Mutating a minibinder against a CheW-like domain

The target was a CheW-like domain-containing protein from Armatimonadota.

Target sequence: MADNKYVIFKLGSERYGLPIESVERILPAQAVTKIPKTPKMLLGVFELRGTTIPTIDARIRFEMPEVDDSRNFVVILTDAGRCALRVDYVDGIQTFDEEQVDEKTSILEDRNDEMLAGIGKDGDVLTVLLNPSHVVPKNLKGKIAAAA

Starting binder, 74 residues: MIKRYAATIKQFTDDEWIEAEAYLDGKKLTVKLKDGRVFTRDNVTEEDLKKGKELALKDENGEVWISKIKKYLN

Backbone model:
């Protein structure tokens, strides 16, 4: 029923998908408390129901130019704990059946960044499907876990 | 001309869909519940309202709700 469903978000004209089971909340973008001496992509933390949630900027994580009008935080469950991803906006939910997904293959092998799980196809529209456990860079997983 | 549609909407975290009515005025989509709650989305085209699409809309607090647009009413 909910199998093969992805939360779709945008960064500029680019479409990205996260498995729906990995997404806990979709919030309006909000102020965060900055943490001194951390990488730029770690924007800071905010509180959600008594838990401190670290927030990573998706454009910085994906090496895209920053914007000042990102509209959403996507709270995801990762192997390092909960993390929010600041994105331009959430577009909706889309199902990709198995035949619509090109999984990570030889074209992507030499890029050993496990963040990419595959490409979802809907006619000419492509969506980059993400592995939520690898959206958080390895060097930040300790900081994400400590915020819990 | 404002186009009207039958619709459903739910909060992202909910399992149950609520019956609603949607209005497309230019590129602005508004979904309304009988209790008066309103949800909006900008930059919507008629192609975006094709069957099966689950669109993100925001309530007055900016919280995201998910809507399916059903049949055109007029």
């Amino acid at each position: 029923m909910a199998d093969n469903k992805y939360v779709i978000f945008k960064l500029g004209s680019e479409r990205y998908g996260l498995p729906i089971e990995s997404v806990e909340r979709i919030l309006p973008a909000q102020a965060v408390t900055k943490i001194p001496k951390t990488p730029k992509m770690l924007l800071g933390v905010f509180e959600l129901r008594g838990t401190t949630i670290p927030t990573i900027d998706a454009r910085i994580r994906f090496e895209m130019p920053e914007v000042d009008d990102s509209r959403n935080f996507v709270v995801i469950l990762t192997d390092a704990g909960r993390c929010a991803l600041r994105v331009d906006y959430v577009d909706g939910i889309q199902t990709f059946d198995e035949e619509q997904v090109d999984e990570k293959t030889s074209i992507l092998e030499d890029r050993n960044d496990e963040m990419l799980a595959g490409i979802g196809k809907d006619g000419d529209v492509l969506t980059v499907l993400l592995n939520p456990s690898h959206v958080v860079p390895k060097n930040l997983k300790g900081k994400i876990a400590a915020a819990a | 001309m404002i186009k009207r549609y039958a619709a459903t909407i739910k909060q992202f975290t909910d399992d149950e869909w609520i019956e609603a009515e949607a209005y497309l005025d230019g590129k602005k989509l508004t979904v309304k519940l009988k209790d008066g709650r309103v949800f909006t989305r900008d930059n919507v085209t008629e192609e975006d309202l094709k069957k099966g699409k689950e669109l993100a809309l925001k309530d007055e607090n900016g919280e995201v709700w998910i809507s399916k647009i059903k049949k055109y009413l007029n």

All structures and binding outcomes here are predictions from modelled interfaces, not measurements.

Trial 1 was T13V, at a binder loop threonine that only grazed the target's Glu24 and Arg25. For predicted binding, the mutation was very harmful. Val13 settled against the target's Ile20, while the binder's Phe12 lost contact with target Val7, Ile20 and Ile93. The new hydrophobic side chain seems to have pulled the loop out of register at its neighbor's expense.

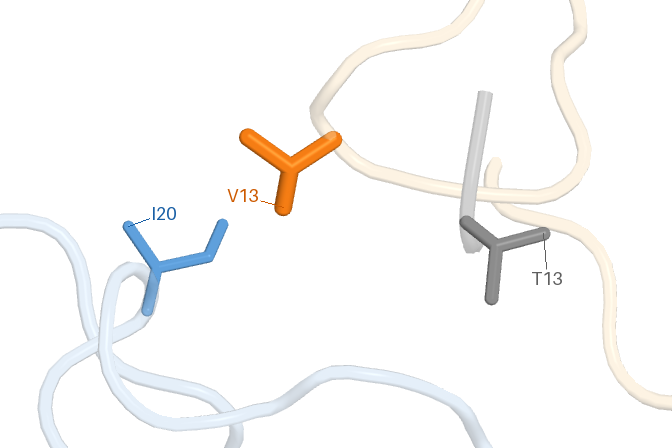
T13V beside target Ile20, with the old side chain in gray, the new one in orange and the target in blue. Here and below, any dashes link polar atoms that lie close in one sampled model; a bond that most other predictions lack is treated as absent in the text.

Trial 2 changed the same lightly engaged threonine with T13D. The prediction classed this as affinity-enhancing, and it became the current lead. Asp13 formed a salt bridge with the target's Arg49, rested against Glu24 and Arg25, and made a backbone hydrogen bond with Glu24. These gains apparently outweighed two like-charge pairings, Asp13 near target Glu24 and binder Lys58 near target Arg71.

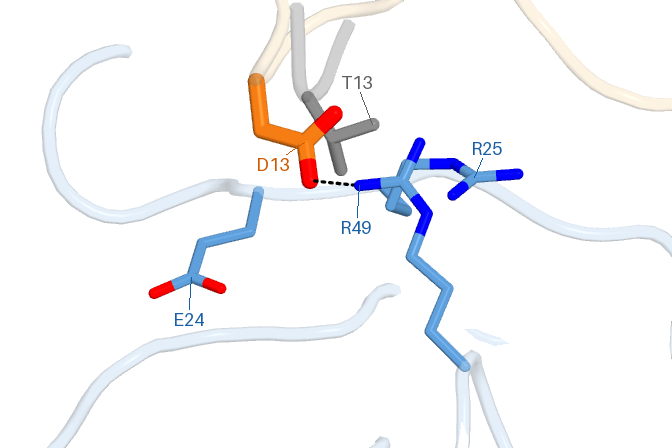
T13D with target Glu24, Arg25 and Arg49.

Trial 3 tried A56S, in the binder's fifth strand, where alanine lay against the target's Gly92 and Ile93. The modelled association was much weaker than in the current lead. Ser56 shifted its packing to target Val90 and hydrogen-bonded to the backbone of Val90 and Asp91. Extra hydrogen bonds did not pay off, perhaps because this snug spot suits a small nonpolar group and a hydroxyl must shed water to enter it.

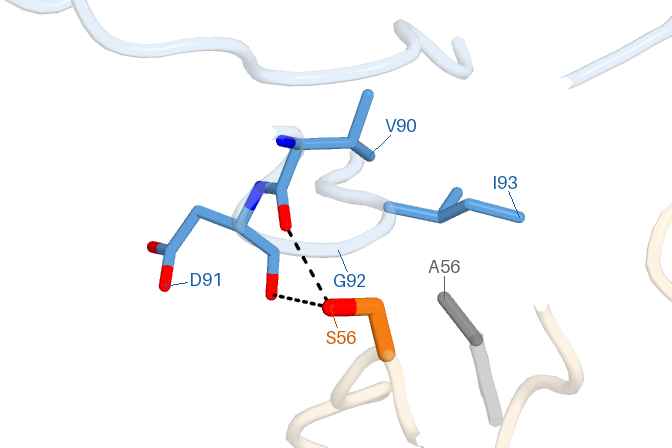
A56S with target Val90, Asp91, Gly92 and Ile93.

Trial 4 was F12L. The phenylalanine, in a binder loop, covered a hydrophobic patch made of the target's Val7, Ile20, Val23, Ile26 and Ile93. With leucine, the binder was predicted to hold the target more loosely. Leu12 kept Ile20, Val23 and Ile26 but no longer reached Val7 or Ile93, suggesting that it took the broad ring to span the patch.

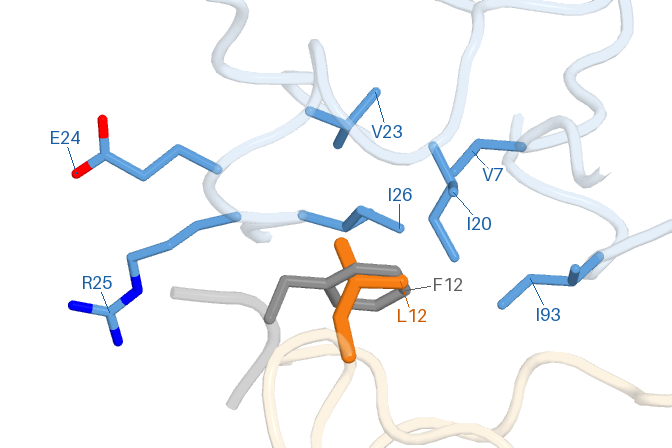
F12L among target Val7, Ile20, Val23, Ile26 and Ile93.

Trial 5 combined R41W, E54D and E63F. The binder's Arg41 had hydrogen-bonded to the backbone of target Asp91, while Glu54 and Glu63 had salt bridges to target Lys5 and Arg25, respectively. The computed complex appeared far less stable than the current lead. No reliable binding arrangement emerged, so the new contacts were unknown. Three polar links were disturbed at once, and none could be blamed alone.

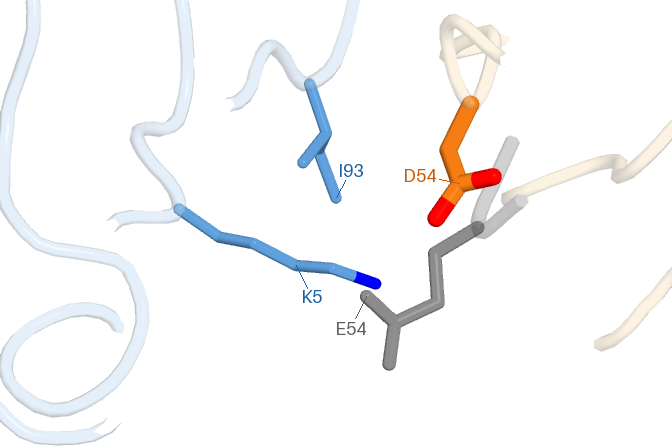
E54D with target Lys5 and Ile93.

Trial 6 brought together D13E, A56N and N61K. Asp13 had engaged the target's Glu24, Arg25 and Arg49, Ala56 had touched its Gly92 and Ile93, and Asn61 had brushed its Pro28. The set was highly detrimental to predicted binding, and the binder could not be placed with confidence. A larger polar residue at position 56 was a reasonable suspect after the serine result, though it was not isolated.

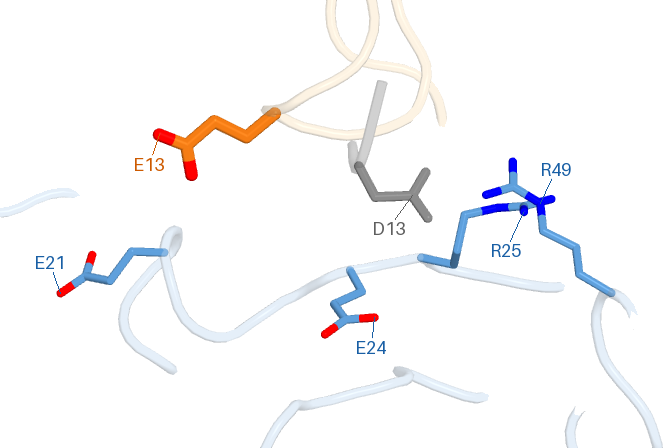
D13E, overlaid on the earlier pose, near target Glu21, Glu24, Arg25 and Arg49.

Trial 7 was F12Y, D14E and E63G. Phe12 had filled the target's hydrophobic patch, Asp14 had skimmed its Arg49, and Glu63 had paired with its Arg25 and touched Leu27. This variant came out as strongly affinity-reducing in the prediction. Tyr12 kept the patch and added hydrogen bonds to the backbone of target Ile20 and Val23, and Asp13 picked up a salt bridge to Arg25. Glu14 had no lasting contact, and Gly63 only grazed target Pro28. Burying a hydroxyl or loosening a strand with glycine may have cost more than was gained.

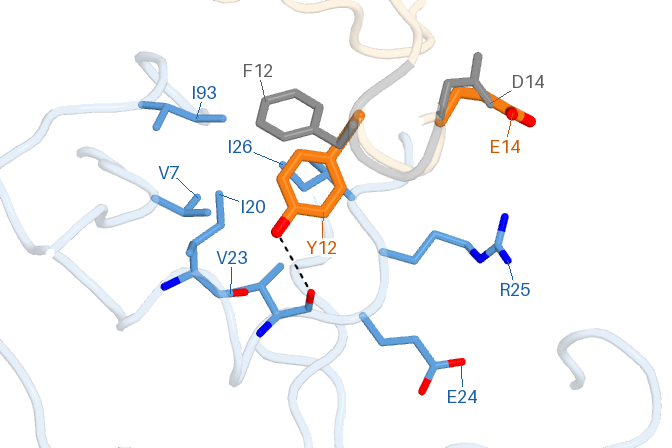
F12Y and D14E with target Val7, Ile20, Val23, Arg25, Ile26 and Ile93.

Trial 8 used D13E, R41K and E54D, at binder residues linked respectively to the target's Arg49, Asp91 and Lys5. Predicted binding was far weaker than in the current lead, with no dependable docked structure. Every mutation preserved charge, so side-chain length and shape probably mattered at one or more of these sites.

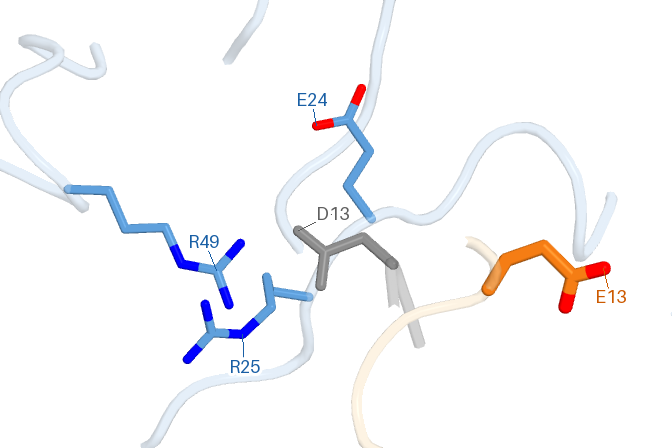
D13E, overlaid on the earlier pose, with target Glu24, Arg25 and Arg49.

Trial 9 made Q11N, D13L and K58V. Gln11 and Asp13 had both bonded to the target's Arg49, and Lys58 had sat near its Arg71. The resulting binder was expected to grip less tightly. Asn11 and Val58 made no persistent contacts, Leu13 merely leaned on target Arg25, and binder Glu63 lost its salt bridge to that arginine. Losing these polar links likely outweighed any relief of repulsion at position 58.

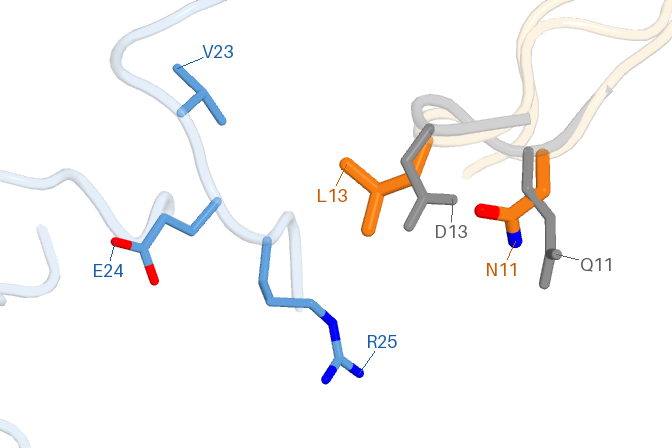
D13L and Q11N near target Val23, Glu24 and Arg25.

Trial 10 joined F12Y and D14E with V64L. Besides the hydrophobic patch under Phe12 and the faint Arg49 contact of Asp14, this involved Val64, which lay against the target's Ile26 and shared a backbone hydrogen bond with it. The modelled complex looked much less stable than the current lead and had no trustworthy geometry. The overlap with trial 7 cast suspicion on F12Y and D14E without separating them.

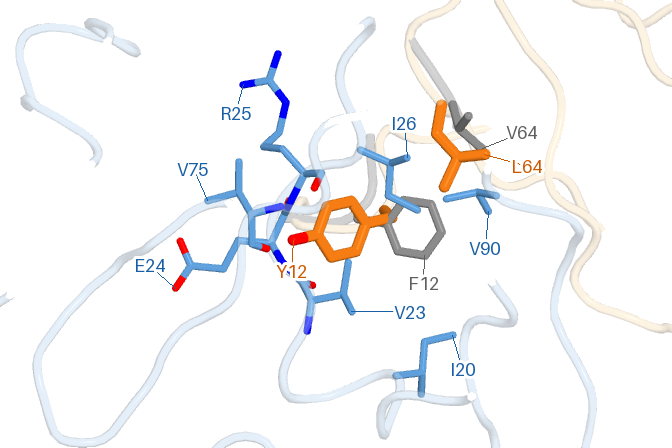
F12Y and V64L, overlaid on the earlier pose, with target Ile20, Val23, Ile26, Val75 and Val90.

Trial 11 was D13E, E54R and I66H. Asp13 and Glu54 had formed salt bridges with the target's Arg49 and Lys5, and Ile66 had rested on its Ile93. Together the mutations were very damaging to predicted binding. The binder again lacked a credible placement. An arginine facing Lys5 and a polar ring beside Ile93 were both plausible liabilities, as was the longer acid at position 13.

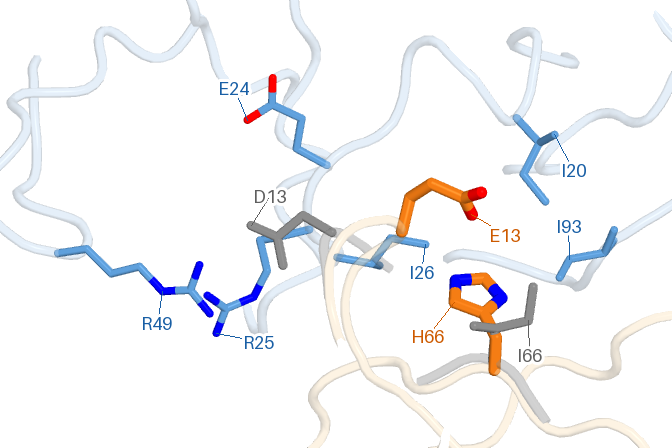
D13E and I66H, overlaid on the earlier pose, with target Glu24, Arg25, Arg49 and Ile93.

Trial 12 introduced K53F, L57F and K58E along the binder's fifth strand. Lys53 and Leu57 had no consistent target contacts, and Lys58 faced the like charge of target Arg71. The variant was predicted to be affinity-enhancing and became the current lead, retaining T13D. Phe53 spread over the target's Ile8 and Asp91 through Gln94, Glu58 formed a salt bridge with Arg71, and Phe57 stayed uninvolved. Binder Lys51 also paired with target Asp122, while Asp13 replaced Glu63 as the partner of target Arg25. The added packing and the charge reversal were both plausible contributors.

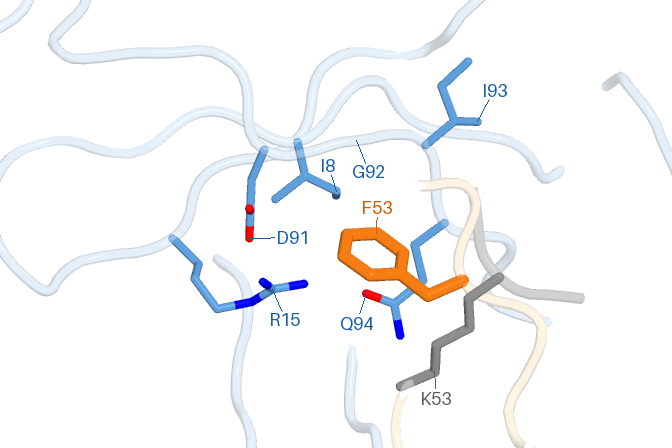
K53F with target Ile8, Arg15 and Asp91 through Gln94.

Trial 13 tested E54L, E58H and V64I. Glu54 and Glu58 had salt bridges to the target's Lys5 and Arg71, and Val64 touched its Ile26. The computed interaction was weaker than in the current lead. Leu54 kept the packing and backbone bond with target Ile93, His58 hydrogen-bonded to target Arg71 and Asn72, and Ile64 still met Ile26. Both salt bridges were gone, which seemed the likeliest cost.

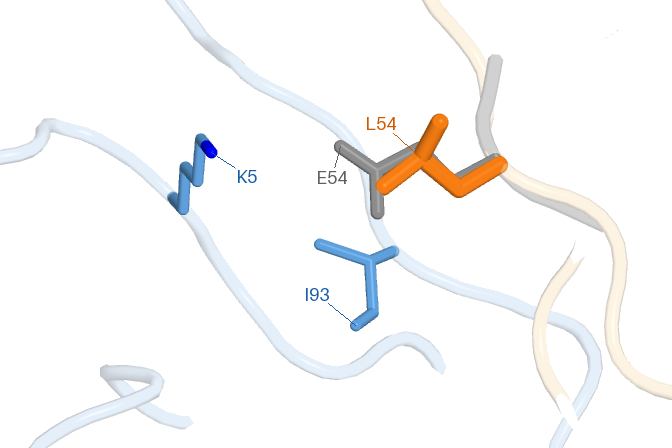
E54L with target Lys5 and Ile93.

Trial 14 was F53W, A56I and N61K. Phe53 had covered the target's Ile8 and Asp91 through Gln94, Ala56 had touched Val90 and shared a backbone hydrogen bond with Asp91, and Asn61 had grazed Pro28. This binder was predicted to attach far more loosely. Trp53 moved to target Arg15 and Gln94, Ile56 kept nearby packing but lost the backbone bond, and Lys61 made no stable contact. Binder Lys51 also stopped packing against target Asp122. The bulkier side chains may have pried the paired strands apart.

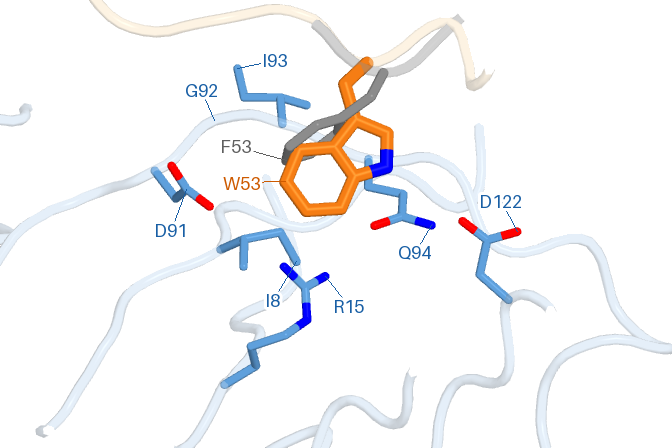
F53W with target Ile8, Arg15, Asp91 through Gln94 and Asp122.

Trial 15 made K27N, at a binder loop lysine with no regular target contact. The modelled complex appeared about as stable as the current lead, which was kept. Asn27 also stayed clear of the target, consistent with a position outside the interface.

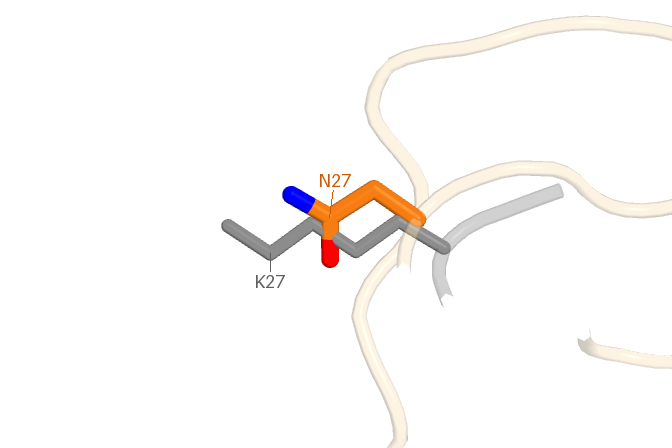
K27N, with no target residue close enough to draw.

Trial 16 combined F12K, D13I and K51R. Phe12 had occupied the hydrophobic patch, and Asp13 and Lys51 had salt bridges to the target's Arg25 and Asp122. For predicted binding, the combination was harmful. Lys12 left the patch and sat near the positive target Arg49, Ile13 moved onto target Ile20 and Val23, and Arg51 kept the Asp122 bridge. Isoleucine probably made up only partly for the missing ring and acid.

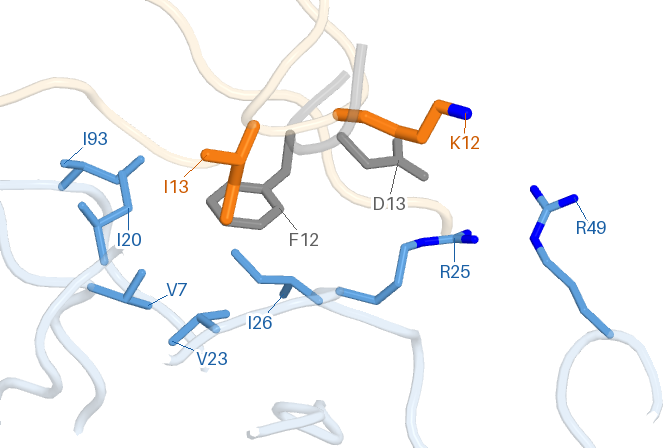
F12K and D13I with target Val7, Ile20, Val23, Arg25, Ile26, Arg49 and Ile93.

Trial 17 was Y5F, K27N and K51P. Tyr5 and Lys27 had no sustained target contacts, while Lys51 paired with the target's Asp122. The prediction classed the variant as affinity-enhancing, making it the current lead. None of the new residues held a contact, and binder Phe53 lost target Ile8, but binder Gly52 gained a backbone hydrogen bond with target Thr95. Proline may have shaped the loop to extend the strand pairing. K27N had been neutral alone, but an effect of Y5F could not be excluded.

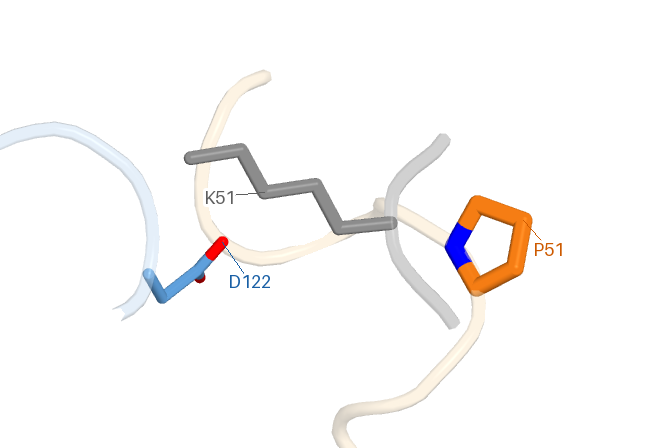
K51P with target Asp122.

That variant was the best overall, carrying Y5F, T13D, K27N, K51P, K53F, L57F and K58E. Its interface was modelled with confidence, and its predicted binding was far better than the starting design's.

Final binder: MIKRFAATIKQFDDDEWIEAEAYLDGNKLTVKLKDGRVFTRDNVTEEDLKPGFELAFEDENGEVWISKIKKYLN

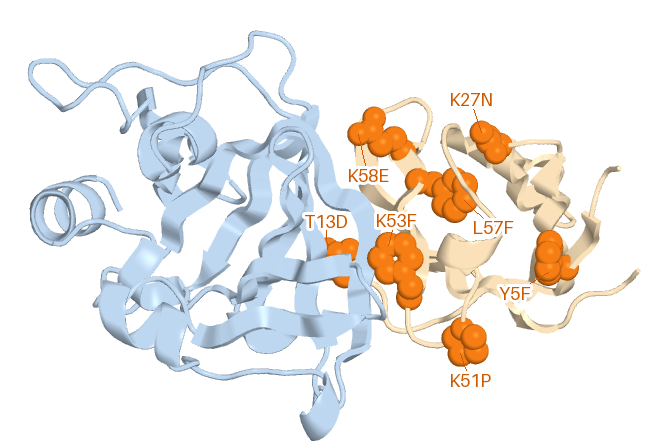
The final complex, with the target in pale blue, the binder in pale orange and side chains that differ from the start as orange spheres.

The predictions favor a binder that joins a hydrophobic anchor to a paired strand. The anchor was phenylalanine at binder position 12, spanning target Val7, Ile20, Val23, Ile26 and Ile93, with binder Val64 and Ile66 adding nonpolar cover on Ile26 and Ile93. Beside it, aspartate at position 13 suited target Arg25 and Arg49. Along the strand, binder Gly52, Glu54 and Ala56 made backbone hydrogen bonds with target Thr95, Ile93 and Asp91, and Phe53 lay across Asp91 through Gln94. Binder Glu54 and Arg41 supplied charges complementary to target Lys5 and Asp91. Glutamate at 58 may have helped, though its Arg71 bridge was not among the final contacts, and the Asp122 bridge could be given up.

The predictions argue against leucine at binder position 12, valine at 13 and serine at 56, each tested alone. With less certainty, since they came in combinations, they also disfavor tyrosine or lysine at 12, glutamate or larger hydrophobic residues at 13, bulk at 56, tryptophan at 53, and replacing Arg41 or Glu54, even with the same charge.